Scientist: The target is a bacterial aromatic ring hydroxylase, or possibly one domain of it, with this sequence: MVKKEDVMAKLKEVIDPEIGFSIVDLGLIYNVDIQNQGKKIVVDMTLTVKGCPLQYALTNMAKQKVEELEGVEEAVINLVWDPPWNPSMISDELKKRFGYATEDGK

The binder is a nanobody, numbered sequentially along its chain, and it starts as: QVQLVEYGGGSVQAGGYLRLSCVASGSTYRIGLMGWYRQAPGKERELVASIFSNGAAWYADSVKGRFTISRDNAKNTVYLQMNSLKPEDTAVYYCAALEADYDMDLYWGQGTQVTVSS

Where does it sit?

Colleague: On a patch of loops and helices. The target's loops supply Glu18 to Phe21, Thr48, Trp85, Ile90, Gly99 and Tyr100, while its helices supply Asp25, Leu26, Pro87, Ser88, Glu93, Leu94, Arg97 and Phe98. Every structure and effect here is predicted, and none is measured. We compare each mutant with the parent sequence, meaning the best design so far.

Scientist: If the binder carries M104W, in CDR3, does binding get stronger?

Colleague: Yes, it is predicted to. Met104 lies against the target's Phe21 and Glu93 and hydrogen-bonds to Arg97 through the backbone. Tryptophan keeps all that and adds packing with Asp25, Leu94 and Arg97. Its broad ring probably covers more surface, outweighing the loss of a backbone hydrogen bond from the binder's Asp103 to Arg97. The swap joins the parent sequence.

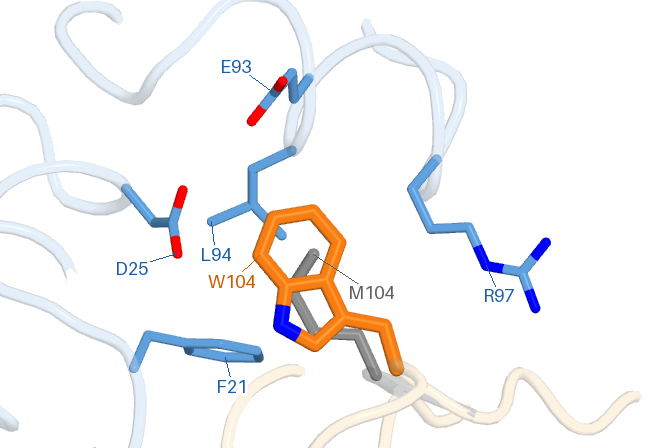
M104W beside Phe21, Asp25, Glu93, Leu94 and Arg97, with the old side chain gray, the new one orange and target residues blue. In every panel, a dashed line is a polar contact in that particular model; the text counts only contacts that most of the models share.

Scientist: What does F52W, in CDR2, do to binding?

Colleague: It weakens predicted binding sharply. Phe52 nestles among the target's Ile19, Phe21, Leu26, Trp85, Pro87 and Ile90. Tryptophan touches the same residues and even hydrogen-bonds to Tyr100, so the contacts don't explain the drop. The larger ring may strain a snug hydrophobic pocket. Phe52 stays.

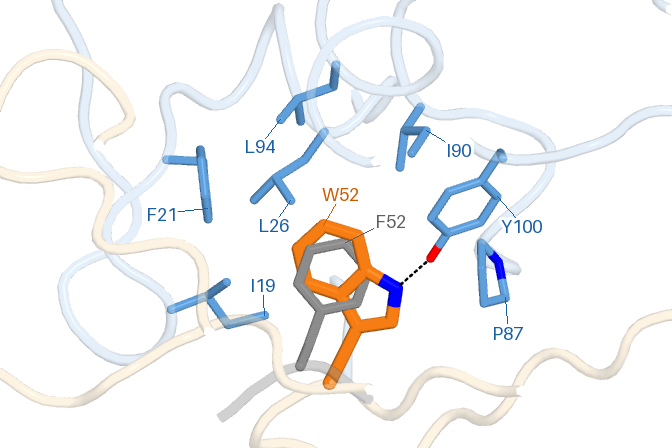
F52W with the target's Ile19, Phe21, Leu26, Pro87, Ile90, Leu94 and Tyr100.

Scientist: Does the W104R mutant bind less or more avidly than the parent sequence?

Colleague: Less avidly, by the prediction. Arginine retains the backbone bond to Arg97 but none of tryptophan's packing, and the binder's Ala100 comes off Phe21. The binder's Tyr102 now meets Phe21 and hydrogen-bonds to Asp25 and the Ser22 backbone, but that apparently cannot replace the ring. We keep tryptophan.

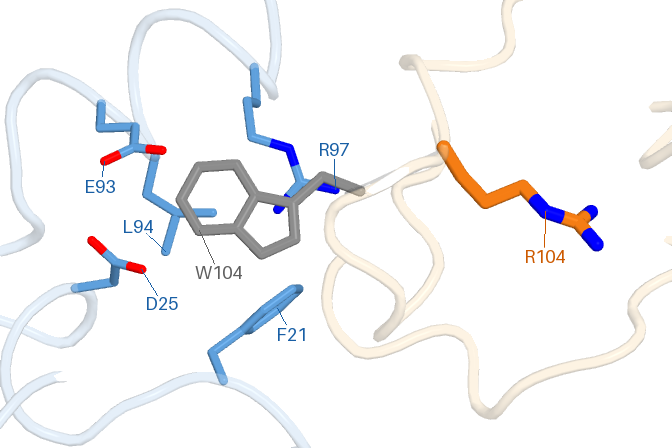
W104R with the target's Phe21, Asp25, Glu93, Leu94 and Arg97.

Scientist: How does binding shift, if at all, with S50L in CDR2?

Colleague: It shifts far downward in the model. Ser50 touches the target's Phe98 and Tyr100 and hydrogen-bonds to that tyrosine, whereas leucine meets only Phe98. The binder's Tyr37 also loses a hydrogen bond to the Gly99 backbone, and Phe52 loses Phe21. Leucine has no hydroxyl, and its bulk probably unsettles its neighbors. Serine remains.

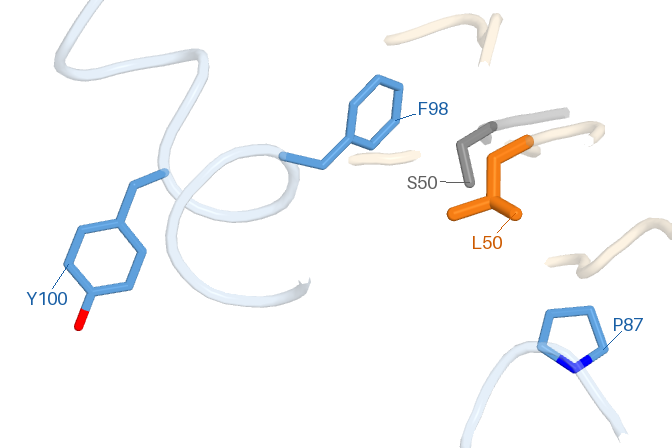
S50L with the target's Pro87, Phe98 and Tyr100.

Scientist: Does D105A, in CDR3, weaken or strengthen binding?

Colleague: It strengthens computed binding, and the parent sequence takes it on. Both aspartate and alanine only graze the target's Arg97, and the binder's Arg30 actually loses its contacts with Glu18 and Ile19. Removing a charge with no good partner might help, but the contacts leave the gain unexplained.

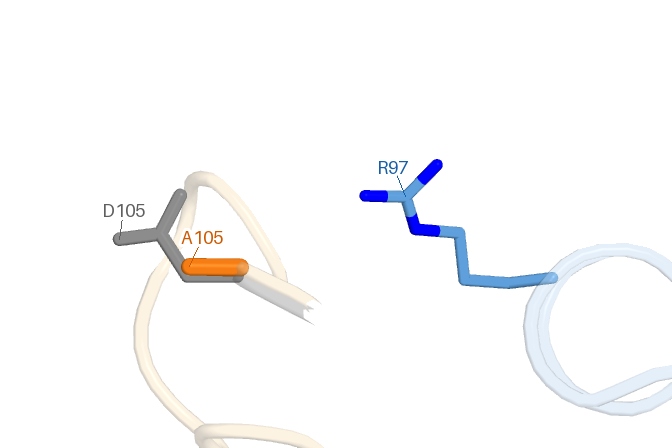
D105A near the target's Arg97.

Scientist: Is the F52N mutant a stronger or weaker binder than the parent sequence?

Colleague: Much weaker, the prediction says, and it has no reliable placement on the target. Phe52 fills its hydrophobic pocket, in this parent also reaching Leu94. A small polar amide would presumably leave that space underfilled, so phenylalanine is retained.

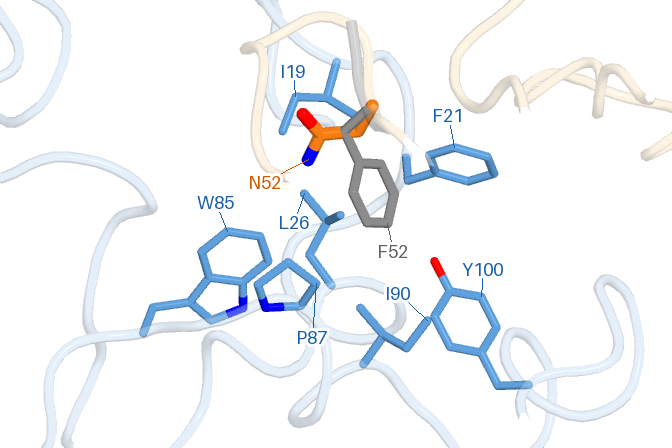
F52N overlaid on the parent's pose, with the target's Ile19, Phe21, Leu26, Trp85, Pro87, Ile90 and Tyr100.

Scientist: With W58L in CDR2, would binding get stronger?

Colleague: No, it is expected to weaken. Trp58 rests on the target's Tyr100 and Ala101, while leucine reaches only Tyr100. The binder's Ser50 picks up packing with that tyrosine, but a broad aromatic face seems to cover this spot better. Trp58 stays.

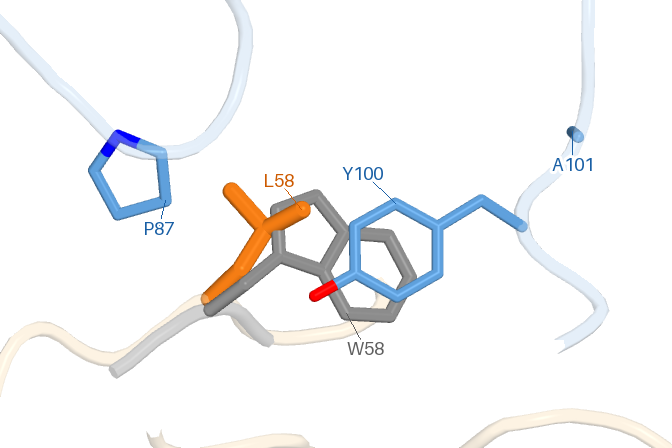
W58L with the target's Pro87, Tyr100 and Ala101.

Scientist: What does L33N, in CDR1, do?

Colleague: It greatly weakens modelled binding, leaving no dependable bound structure. Leu33 touches both Phe21 and Phe98 of the target. Those rings offer an amide little hydrogen bonding in return for shedding its water, which likely explains the preference for leucine. The parent sequence is unchanged.

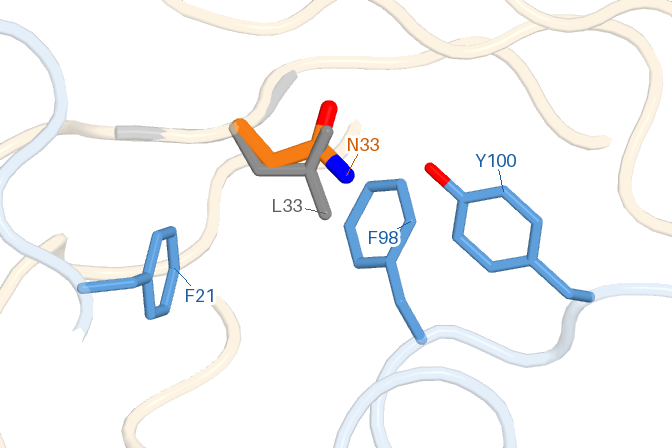
L33N overlaid on the parent's pose, with the target's Phe21, Phe98 and Tyr100.

Scientist: Now that the parent sequence has Ala105, does a W104R mutant bind less or more avidly?

Colleague: Far less avidly, as predicted here. This time arginine forms salt bridges with the target's Asp25 and Glu93 and keeps the backbone bond to Arg97, while the binder's Ser50 gains packing with Tyr100. But arginine also approaches the target's positively charged Lys12, and tryptophan's packing is gone. That lost packing is common to both arginine mutants, making it the likelier cause. Trp104 remains.

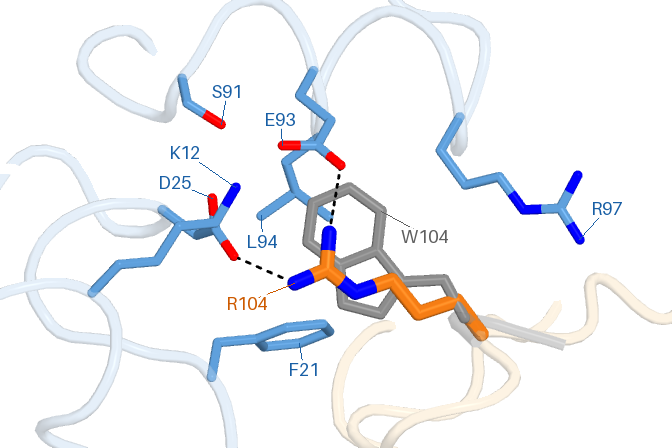
W104R with the target's Lys12, Phe21, Asp25, Ser91, Glu93, Leu94 and Arg97.

Scientist: How does binding shift with A100L, in the binder's CDR3?

Colleague: Steeply downward, in the prediction. Alanine and leucine both lie against the target's Gly20 and Phe21, so the extra bulk finds no new partner. Elsewhere, the binder's Ala56 leaves Pro87 and its Ser50 gains packing with the target's Tyr100. Leucine may push the binder out of position, though these small changes hardly account for the drop. Alanine stays.

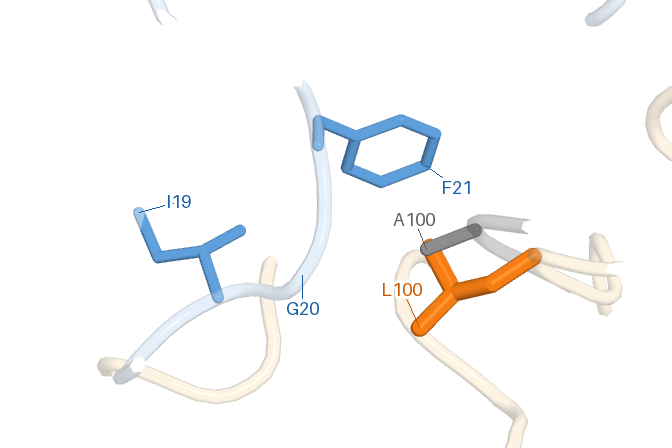
A100L with the target's Ile19, Gly20 and Phe21.

Scientist: Does G35W, in CDR1, weaken or strengthen binding?

Colleague: It severely weakens computed binding, and no convincing complex emerges. Gly35 just brushes the target's Phe98. Slight contact need not mean spare room: tryptophan probably collides with that ring or with the binder's own side chains. We keep glycine.

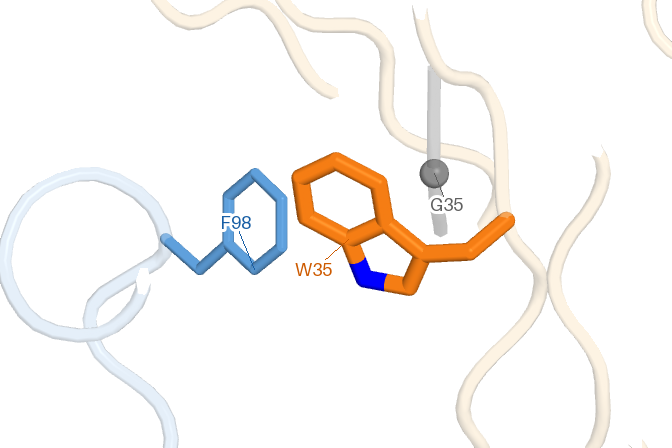
G35W near the target's Phe98.

Scientist: Is the L98Y mutant, changed in CDR3, stronger or weaker?

Colleague: It is predicted to be much weaker. The binder's Leu98 fits against the target's Phe21, Arg97 and Phe98, and tyrosine gives up Phe21. The binder's Phe52 also loses Leu94 and its Ala96 loses Phe98, although Asp103 regains its backbone bond to Arg97. A long, flat ring may fit poorly where a branched chain sits well. Leucine is kept.

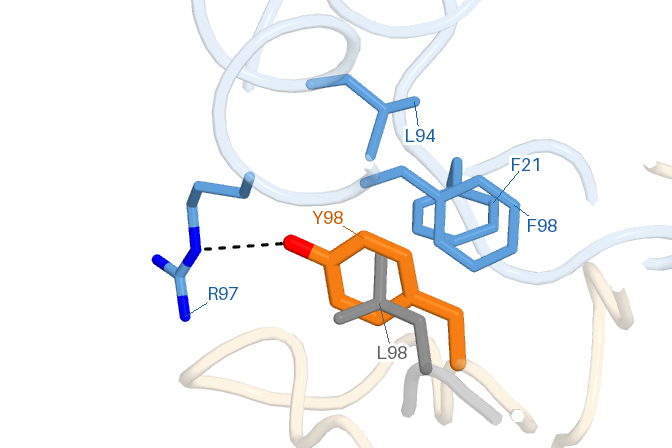
L98Y with the target's Phe21, Leu94, Arg97 and Phe98.

Scientist: If the binder carries A96G, in CDR3, does binding get stronger?

Colleague: Yes, the model has it stronger. Ala96 presses against the target's Phe98, while glycine scarcely reaches it, so added contact is not the reason. Removing the methyl group may ease crowding around that ring or let the backbone relax. Gly96 enters the parent sequence.

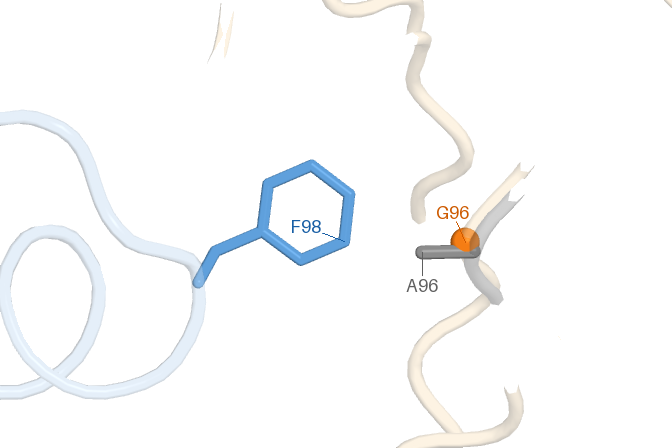
A96G near the target's Phe98.

Scientist: What does G32S, in CDR1, do to binding?

Colleague: Nothing notable; predicted binding holds about steady. Gly32 skims the target's Ile19 and Phe21. Serine hydrogen-bonds to the Ile19 backbone and leans on Phe21, while the binder's Asn54 loses touch with Glu18. The gains and the loss may cancel, and the swap is not carried forward.

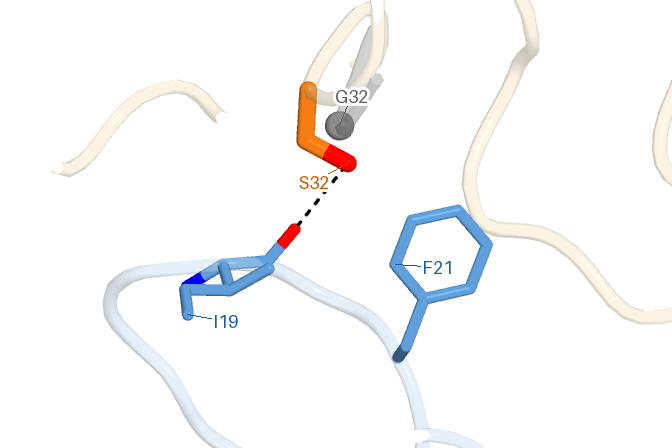
G32S with the target's Ile19 and Phe21.

Scientist: Does the L98F mutant bind less or more avidly than the parent sequence?

Colleague: Far less avidly, by the computation. Phenylalanine keeps leucine's contacts with the target's Phe21, Arg97 and Phe98 and adds Leu94. The binder's Asp103 gains the backbone bond to Arg97, while Asn54 leaves Glu18. That doesn't explain so large a drop. Since tyrosine fares badly too, I suspect the shape of the ring, more than a hydroxyl or the loss of Phe21. Leu98 stays.

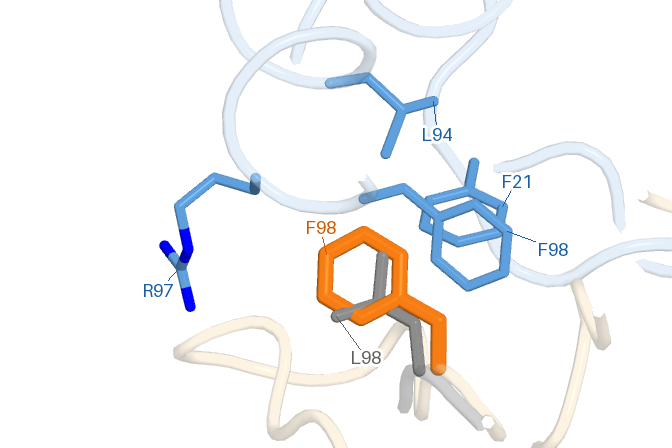
L98F with the target's Phe21, Leu94, Arg97 and Phe98.

Scientist: How does binding shift with F52Y?

Colleague: Predicted binding falls a long way, and the mutant has no trustworthy docking position. Tyrosine adds only a hydroxyl, but that would probably be buried among nonpolar residues such as the target's Ile19, Leu26 and Ile90. Together with the tryptophan and asparagine results, this suggests a pocket selective for both size and polarity. Phe52 remains.

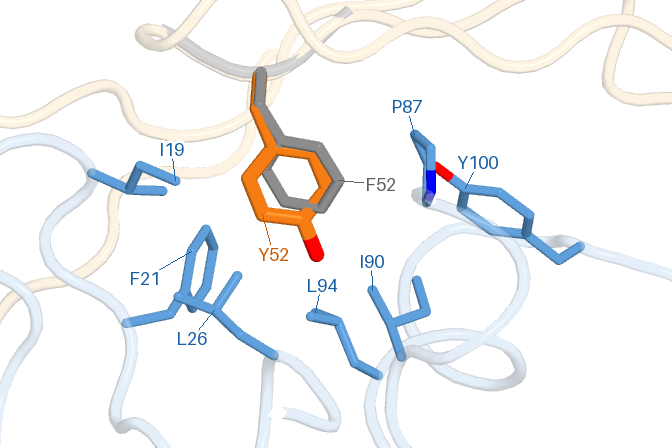
F52Y overlaid on the parent's pose, with the target's Ile19, Phe21, Leu26, Pro87, Ile90, Leu94 and Tyr100.

Scientist: Does L106I, in CDR3, weaken or strengthen binding?

Colleague: Neither; it is expected to stay about level. Leucine and isoleucine both rest against the target's Phe98, which seems to accept either branching pattern from this side. The parent sequence keeps leucine.

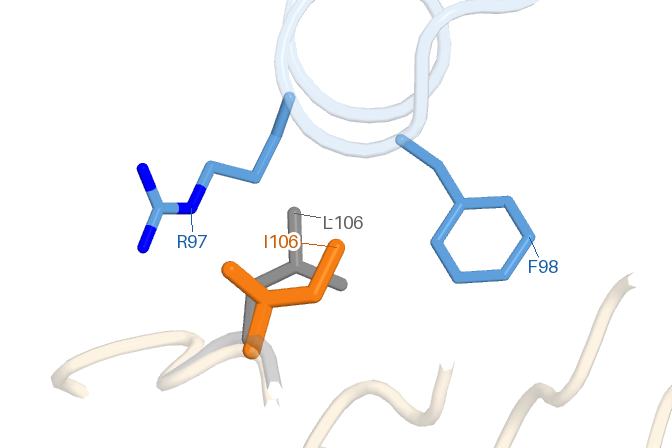
L106I with the target's Arg97 and Phe98.

Scientist: Which design comes out best overall?

Colleague: The one carrying M104W, D105A and A96G. It is predicted to bind far better than the starting nanobody, with a confidently modelled interface, and its sequence is: QVQLVEYGGGSVQAGGYLRLSCVASGSTYRIGLMGWYRQAPGKERELVASIFSNGAAWYADSVKGRFTISRDNAKNTVYLQMNSLKPEDTAVYYCGALEADYDWALYWGQGTQVTVSS

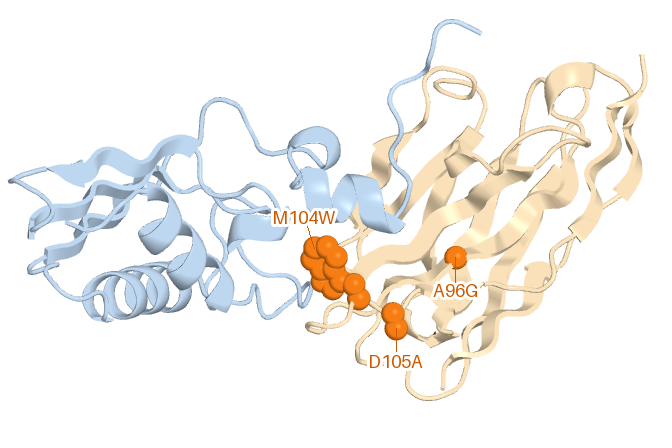
The whole final complex, with the target pale blue, the binder pale orange and the side chains that differ from the start as orange spheres.

Scientist: So what does this target want from a binder?

Colleague: The predictions favor closely fitted nonpolar packing around the target's Phe21 and Phe98. On the binder, that means phenylalanine at 52 for the hydrophobic pocket, leucines at 33 and 98 to touch both rings, and tryptophans at 104 and 58 for broad coverage. Leucine and isoleucine serve about equally at 106.

They also favor small residues close to those rings: glycine at 35 and 96, alanine at 100, and serine at 50, which hydrogen-bonds to the target's Tyr100. Alanine is preferred over aspartate at 105, for unclear reasons. The binder's Tyr37, Ser53 and Asn54 add hydrogen bonds to the Phe98 backbone, the Glu18 backbone and Thr48, respectively, though no swap tests them.

What the predictions disfavor is bulk at 35, 50 or 100, aromatic rings at 98, a larger or more polar residue at 52, and a polar one at 33. Trading the ring at 104 for a positive charge also lowers predicted binding, even when salt bridges form. Extra contacts count for little here unless the side chain fits.